Student: The target is a STAS/SEC14 domain-containing protein from a Rhodospirillaceae bacterium: MTERGGAGGLAHGIDRGVTYRIDPDRRLVVVTYIGAVTLDDIRTAQQMARADPAFDPGFAVLMDGLHADFSALSAEDLAKIARATPSARGGRRAIVVDTQLNYGLARMFSSISEAQGQGFPFALFDNLEDALRWLNG
The starting binder is a nanobody, numbered sequentially rather than by an antibody scheme: QVQLQESGGGLVQAGGSLRLSCAASGTTVEYRGMGWYRQAPGKQREWVAGILYSDITLYADFVKGRFTISRDNAKNTVFLQMNSLKPEDTAVYYCNRMGPDGRTGLGPWGKGTQVTVSS

Folding the sequences together gives this model.
Amino acid sequence: MTERGGAGGLAHGIDRGVTYRIDPDRRLVVVTYIGAVTLDDIRTAQQMARADPAFDPGFAVLMDGLHADFSALSAEDLAKIARATPSARGGRRAIVVDTQLNYGLARMFSSISEAQGQGFPFALFDNLEDALRWLNG
Amino acid sequence: QVQLQESGGGLVQAGGSLRLSCAASGTTVEYRGMGWYRQAPGKQREWVAGILYSDITLYADFVKGRFTISRDNAKNTVFLQMNSLKPEDTAVYYCNRMGPDGRTGLGPWGKGTQVTVSS
Repeated sequence: MTERGGAGGLAHGIDRGVTYRIDPDRRLVVVTYIGAVTLDDIRTAQQMARADPAFDPGFAVLMDGLHADFSALSAEDLAKIARATPSARGGRRAIVVDTQLNYGLARMFSSISEAQGQGFPFALFDNLEDALRWLNG
Repeated sequence: QVQLQESGGGLVQAGGSLRLSCAASGTTVEYRGMGWYRQAPGKQREWVAGILYSDITLYADFVKGRFTISRDNAKNTVFLQMNSLKPEDTAVYYCNRMGPDGRTGLGPWGKGTQVTVSS
């Protein structure tokens, strides 16, 4: 179910899921979410990416959720994800979602980001172009 | 305004091939997940294939390796190469931006392009 790969890795025939690709040349991890996403999906993908020999905690992470529905996630779930993603040595992390469909997530994300300030390792975007630009800046 | 123009359909005998094109404006196909959909008479529109950022491709089970989705970012165009066509592939084919469920098209829908496969 979970796919691994370098450049050119492919998601395989699933209705929903999470896949990742590590691009060492760009120092970038791309995690792609498809369909209705649960906390377990996110945690499993994080665990698998961290175990991948190509993983480097200094790489930037793009979480491409533009084609995912995160409405099942709660504020508590986001807090668990944030605690499991320490930023001490990590690169920038961008989350991309369709904010019209995931309005509740966007509001929860904004509230948590304000409360945690500069210690919060994620930035939220509604398009890949802005996210990629921010990750490179 | 998102505008999508499908082309490349036609009449073909079973076993033949067609290449569909989707010229897009108002969205950037490199960064916006794009899908192909089809609708046969009396049927609901169904997802066929998708292409996401970083060239991640997805296919419905009925494709079984016969179709290939691709894109040309410079032309902002998405393609569907259809090989080994069968009469049951007869439908109007549409492209669209993929929604957050990974299948549903966001609309608006174009006119589509008719694919007719004769035995």
How does it sit?

Tutor: Every structure and binding effect here is computed by a prediction model, not measured. In the binder's CDR2, Y53 lies against a hydrophobic patch of target V30, L62, L128 and L132, while L52, I56 and L58 cover target T19, T32, I34 and H67. Binder S54 hydrogen-bonds to target R21. In CDR1, Y31 rests on the target helix carrying L128, E129 and L132, and G33 makes a backbone hydrogen bond to target H67. In CDR3, P100 meets target A68 and L101, and R103 forms a salt bridge with target D15.

Student: Each trial builds on the best design so far, the incumbent. If I introduce G102T into the binder, does binding go down?

Tutor: No, predicted binding goes up, and this becomes the incumbent. Glycine at this CDR3 position only grazes target H67, whereas threonine packs against it, so the small branched side chain probably fills a gap.

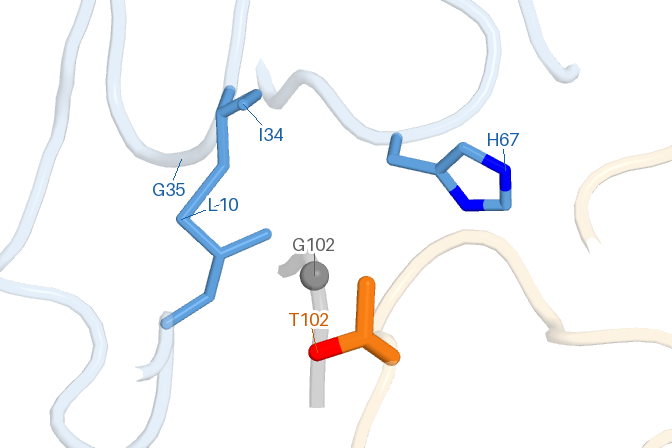
G102T near target I34 and H67, with the old residue gray, the new one orange and the target's residues blue. Throughout, dashed lines are the polar contacts of just the one model drawn; only those that persist from model to model count as bonds in the text.

Student: Is the variant with S54E, T57H, T102Y and R103Q a tighter or a looser binder?

Tutor: Neither; predicted affinity about matches the incumbent, which stays. In a shifted pose, binder E54 makes salt bridges with target R21 and R26, and position 102 trades target H67 for I14 and I34. Binder H57 and Q103 find no stable partner, though R103 already lacks one in the incumbent. Gains and losses may cancel.

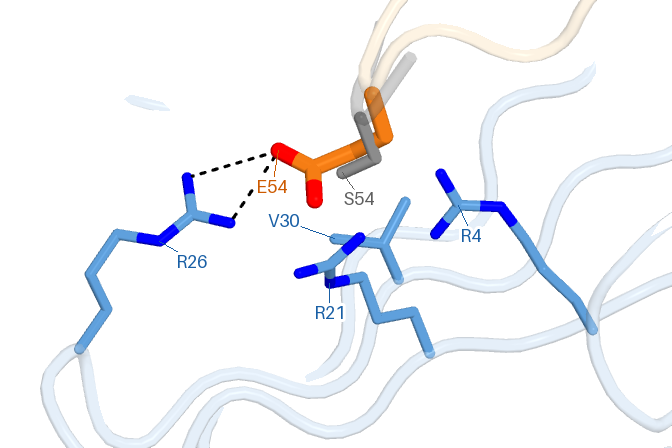
S54E with target R4, R21, R26 and V30.

Student: Is P100G favourable or unfavourable for binding?

Tutor: Neither; it looks neutral in the model and is not kept. The incumbent's proline rests on target D98 and L101, while glycine makes a backbone hydrogen bond to D98, perhaps compensating for the lost packing.

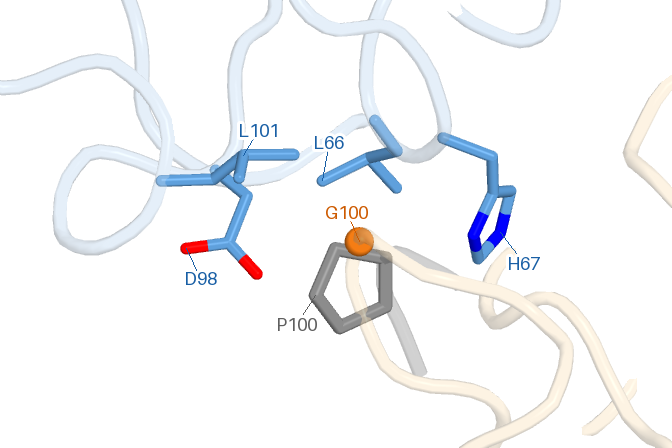
P100G with target L66, H67, D98 and L101.

Student: Would T57S make a stronger or a weaker candidate?

Tutor: Neither; it is predicted to be equivalent, so threonine stays. The pose shifts, and this CDR2 residue goes from brushing target E3 to brushing H12, G13 and I14. Threonine's extra methyl seems to matter little.

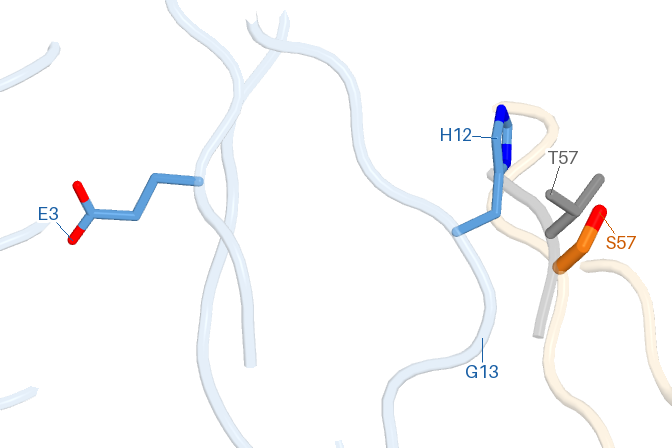
T57S with target E3, H12 and G13.

Student: Rate R103W: helps, hurts, or neutral?

Tutor: It hurts predicted binding badly. Arginine has no lasting contact, while tryptophan lies against target H12 and I14, and binder W47, I56 and T102 gain packing too. These contacts don't explain the loss, but they show that more contact need not mean a better design.

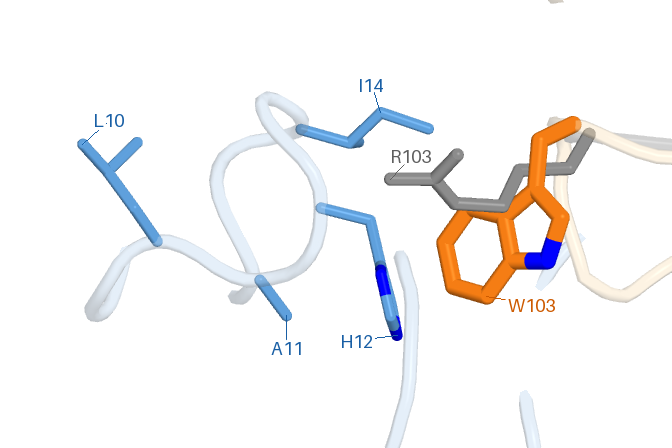
R103W with target L10, A11, H12 and I14.

Student: How would Y53F, D55G and I56R change engagement with the target?

Tutor: They are predicted to weaken it greatly, leaving no reliable pose. In the incumbent, Y53 covers the hydrophobic patch and hydrogen-bonds to target R26, D55 skims target R21, and I56 sits on target T19 and T32. A long, charged arginine may fit that strand surface poorly, but this trial can't separate the mutations.

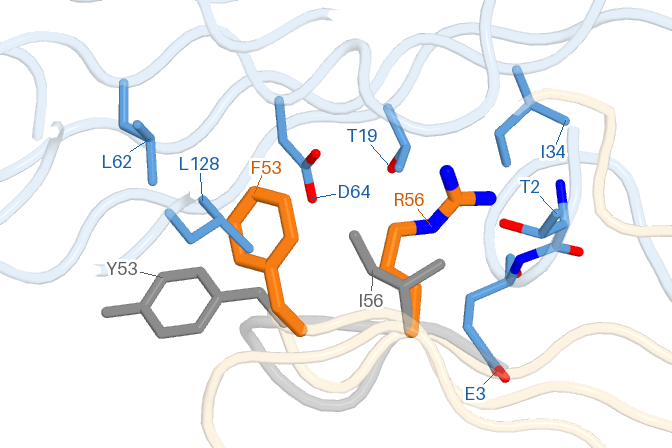
Y53F and I56R laid onto the incumbent's pose, with target T19, I34, L62 and L128.

Student: If I introduce Y59L, does binding drop?

Tutor: No, it holds steady in the prediction, and the incumbent stays. Tyrosine makes no persistent contact and leucine only just reaches target H12, so this edge of CDR2 probably bears little load.

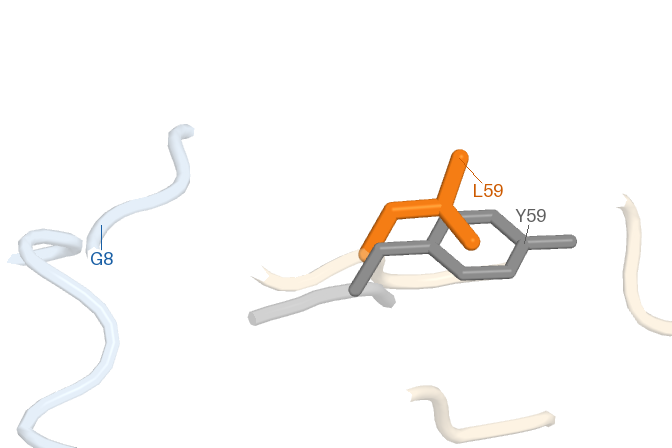
Y59L with target G8.

Student: With Y59F, G99N and P100V, is the binder tighter or looser?

Tutor: Much looser, by prediction, and the model cannot place it with confidence. The incumbent's G99 makes a backbone hydrogen bond to target H67, and its P100 lies on target D98 and L101. Replacing an adjacent glycine and proline could reshape CDR3, though no single mutation can be blamed.

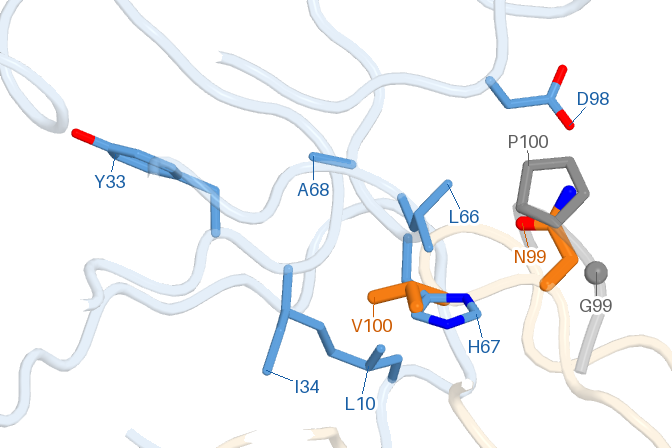
P100V and G99N laid onto the incumbent's pose, with target L66, H67, A68 and D98.

Student: Are G33L, Y53W, D55E and T102Y together favourable or unfavourable?

Tutor: Strongly unfavourable in the model, with no trustworthy pose. Beforehand, binder G33 and T102 lie by target H67, Y53 occupies the hydrophobic patch, and D55 grazes target R21. Every replacement is larger, so crowding is a plausible cause.

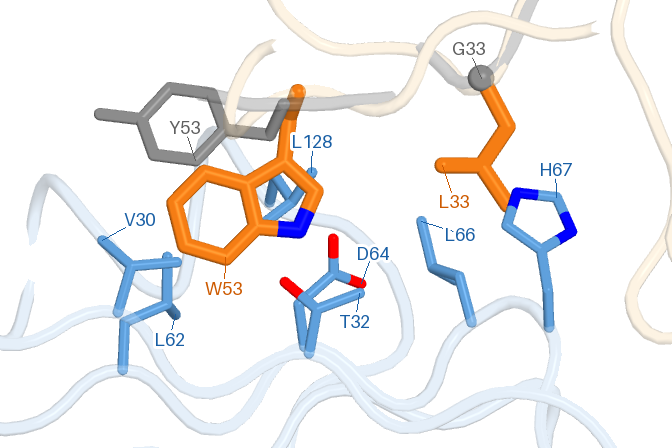
Y53W and G33L laid onto the incumbent's pose, with target V30, L62, H67 and L128.

Student: Would D55Y be a stronger or a weaker candidate?

Tutor: Neither; it seems equivalent in the prediction and is not adopted. Aspartate's faint contact with target R21 disappears, tyrosine finds no steady partner, and binder S54 gains a hydrogen bond to target T32. The ring is probably tolerated because it stays out of the interface.

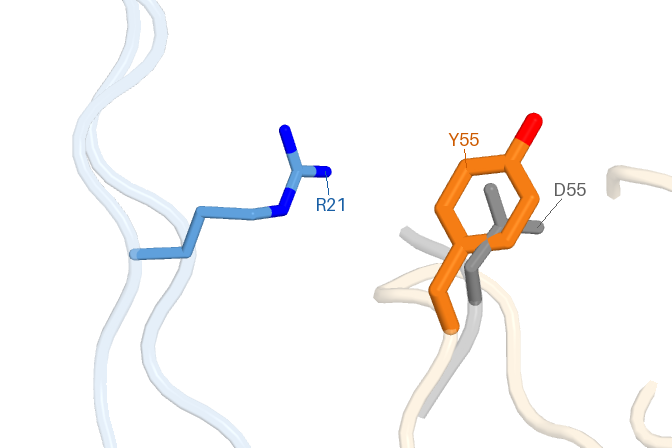
D55Y with target R21.

Student: Do Y31V, Y53D, S54D and R103K help, hurt, or do nothing?

Tutor: They hurt predicted binding severely, and the pose becomes uncertain. The incumbent's Y31 rests on target E129 and L132, with Y53 on the adjoining patch, S54 bonded to target R21, and R103 free. Removing one ring and replacing the other with a charge facing leucines is likely costly, although neither change is isolated.

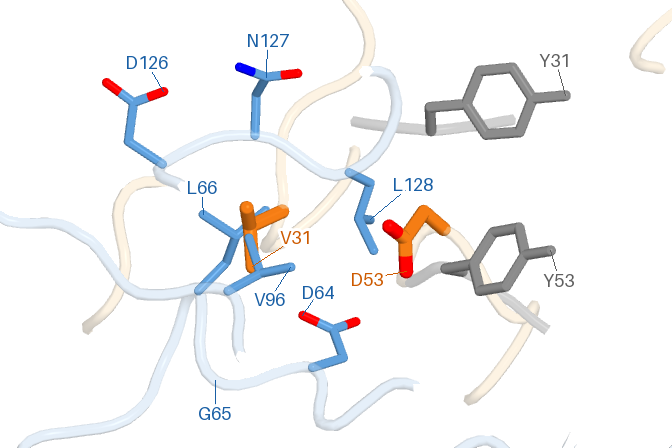
Y53D and Y31V laid onto the incumbent's pose, with target D64, L66, D126 and L128.

Student: How would R32Y, Y53F, I56R and T102F change engagement?

Tutor: Modelled engagement weakens sharply, with no dependable pose. Binder R32 has no regular contact to lose, but Y53, I56 and T102 pack on the hydrophobic patch, target T19 and T32, and target H67, respectively. Y53F and I56R again appear together, so their effects remain entangled.

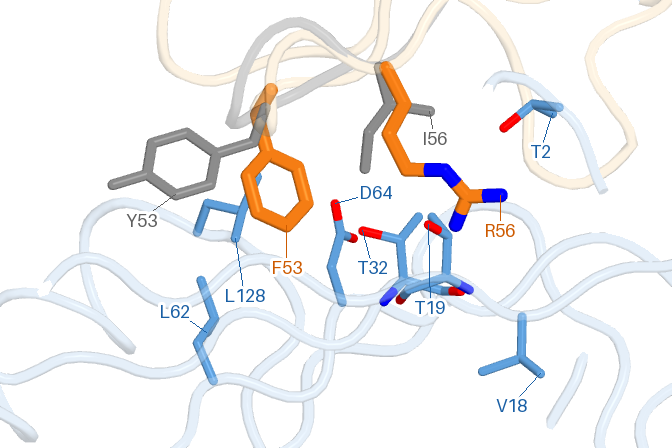
Y53F and I56R laid onto the incumbent's pose, with target T19, T32, L62 and L128.

Student: If I introduce S54P, G99V and R103G, does binding go down?

Tutor: No, it is predicted to rise, and all three enter the incumbent. Position 54 swaps a backbone hydrogen bond to target R21 for packing on R21 and V30, where proline's compact nonpolar ring may suit the patch's rim. Binder V99 loses glycine's bond to target H67, and position 103 remains unengaged.

As the pose shifts, binder D55 gains a salt bridge with target R21, and binder G33 and P100 engage target H67. Meanwhile binder T102 leaves H67, and P100 leaves target D98. The credit belongs to the set.

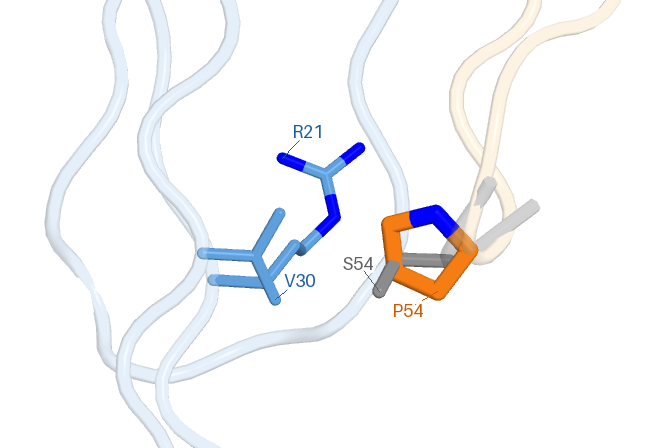
S54P with target R21 and V30.

Student: Relative to that incumbent, is the Y53F, P100G, D101P and G103R variant tighter or looser?

Tutor: Tighter, by prediction, and it takes over as incumbent. Binder F53 gives up the hydrogen bond to target R26 but still covers the patch, suggesting that the ring matters more than the hydroxyl. The proline effectively moves one place along CDR3: G100 makes only glancing contact, while P101, replacing an unengaged aspartate, packs on target H67, A68 and D69.

The restored R103 hydrogen-bonds to the backbone of target D15. With another shift in pose, binder M98 packs on target H67 and replaces binder G33 as its hydrogen-bond partner. Which mutation drives the gain is unresolved.

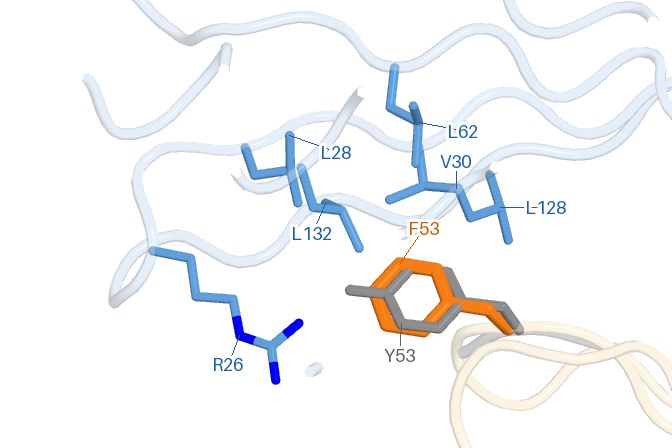
Y53F with target R26, V30, L62, L128 and L132.

Student: Is P54L favourable or unfavourable?

Tutor: Very unfavourable for predicted binding. Leucine keeps proline's packing on target R21 and V30 but loses M1, and binder D55 loses its salt bridge to R21. Since both residues are nonpolar, proline's advantage may be a rigid backbone that positions its neighbour.

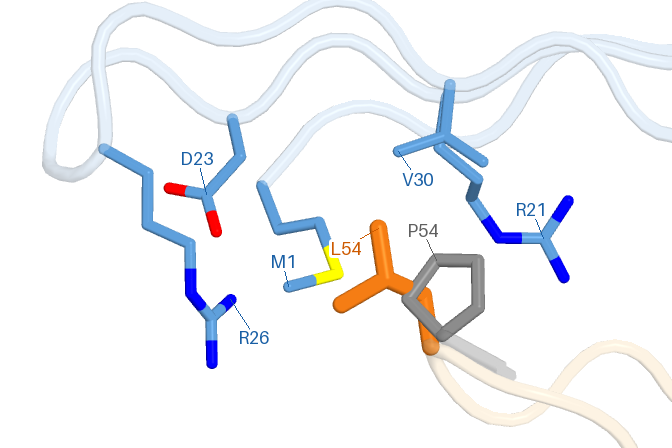
P54L with target M1, R21 and V30.

Student: Would E30Y, Y59D, M98F and R103M give a stronger or a weaker candidate?

Tutor: Weaker, the prediction suggests. Binder D59 turns light contact with target H12 and G13 into hydrogen bonds. However, Y30 loses glutamate's salt bridge to target R26, F98 keeps the packing on target H67 without the hydrogen bond, and M103 lets go of target D15. Binder P101 also slips off target A68 and D69. The losses apparently outweigh the gain.

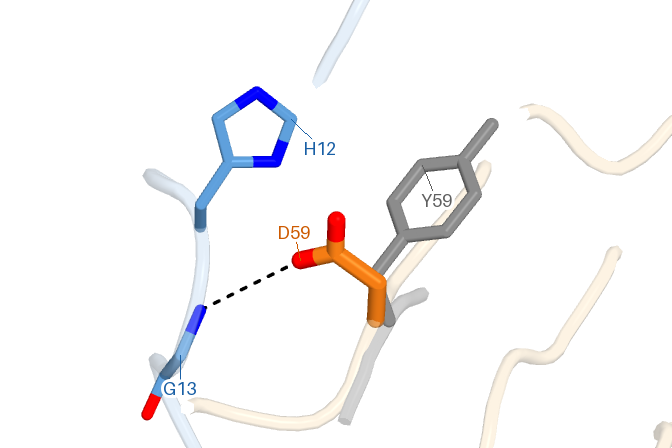
Y59D with target H12 and G13.

Student: Rate T28I, Y31T, T57N and P101L: helpful, harmful, or neutral?

Tutor: Very harmful in the model, which finds no convincing pose. The incumbent's T28 merely brushes target E129, but its Y31 rests on the helix, its T57 pairs backbones with target I14, and its P101 lies along target H67 to D69. Several supports may be disturbed at once.

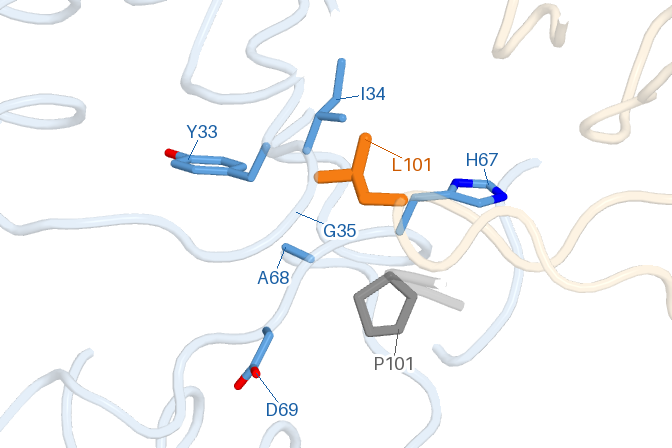
P101L laid onto the incumbent's pose, with target H67, A68 and D69.

Student: How would L52S change engagement?

Tutor: It greatly weakens predicted engagement. Leucine packs against target I34 and H67, while serine hardly reaches H67. Binder G100 gains a backbone hydrogen bond to that histidine, but M98 loses its own and P101 stops packing there. Leucine's nonpolar bulk probably helps organise the site that CDR3 grips.

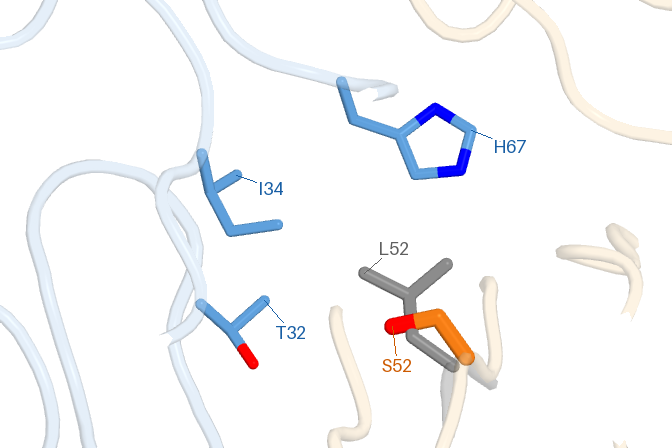
L52S with target T32, I34 and H67.

Student: Which design comes out best overall?

Tutor: The one carrying Y53F, S54P, G99V, P100G, D101P and G102T: QVQLQESGGGLVQAGGSLRLSCAASGTTVEYRGMGWYRQAPGKQREWVAGILFPDITLYADFVKGRFTISRDNAKNTVFLQMNSLKPEDTAVYYCNRMVGPTRTGLGPWGKGTQVTVSS
It is predicted to bind far better than the start, with a confidently modelled interface.

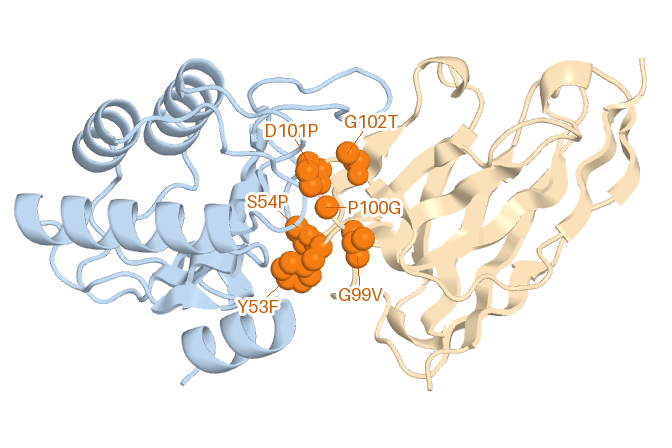
The whole final complex, target pale blue and binder pale orange, with side chains that differ from the start as orange spheres.

Student: So what does this target want from a binder?

Tutor: The predictions favour a largely nonpolar CDR2: phenylalanine or tyrosine at 53 for target V30, L62, L128 and L132, leucine at 52 for target I34 and H67, proline at 54 beside target R21, and aliphatic residues at 56 and 58. In CDR3 they favour threonine over glycine at 102, with M98 and P101 against the target's H67 loop. Around that core, binder Y31 covers the helix, acidic E30 and D55 pair with target R26 and R21, and binder T57 and R103 bond to the target backbone at I14 and D15.

The clearest changes to avoid are L52S, P54L and R103W, each predicted to be very costly alone. Charge at binder 53 or 56, a smaller residue at 31 and bulk at 33 also look risky, though that evidence comes only from combined mutations.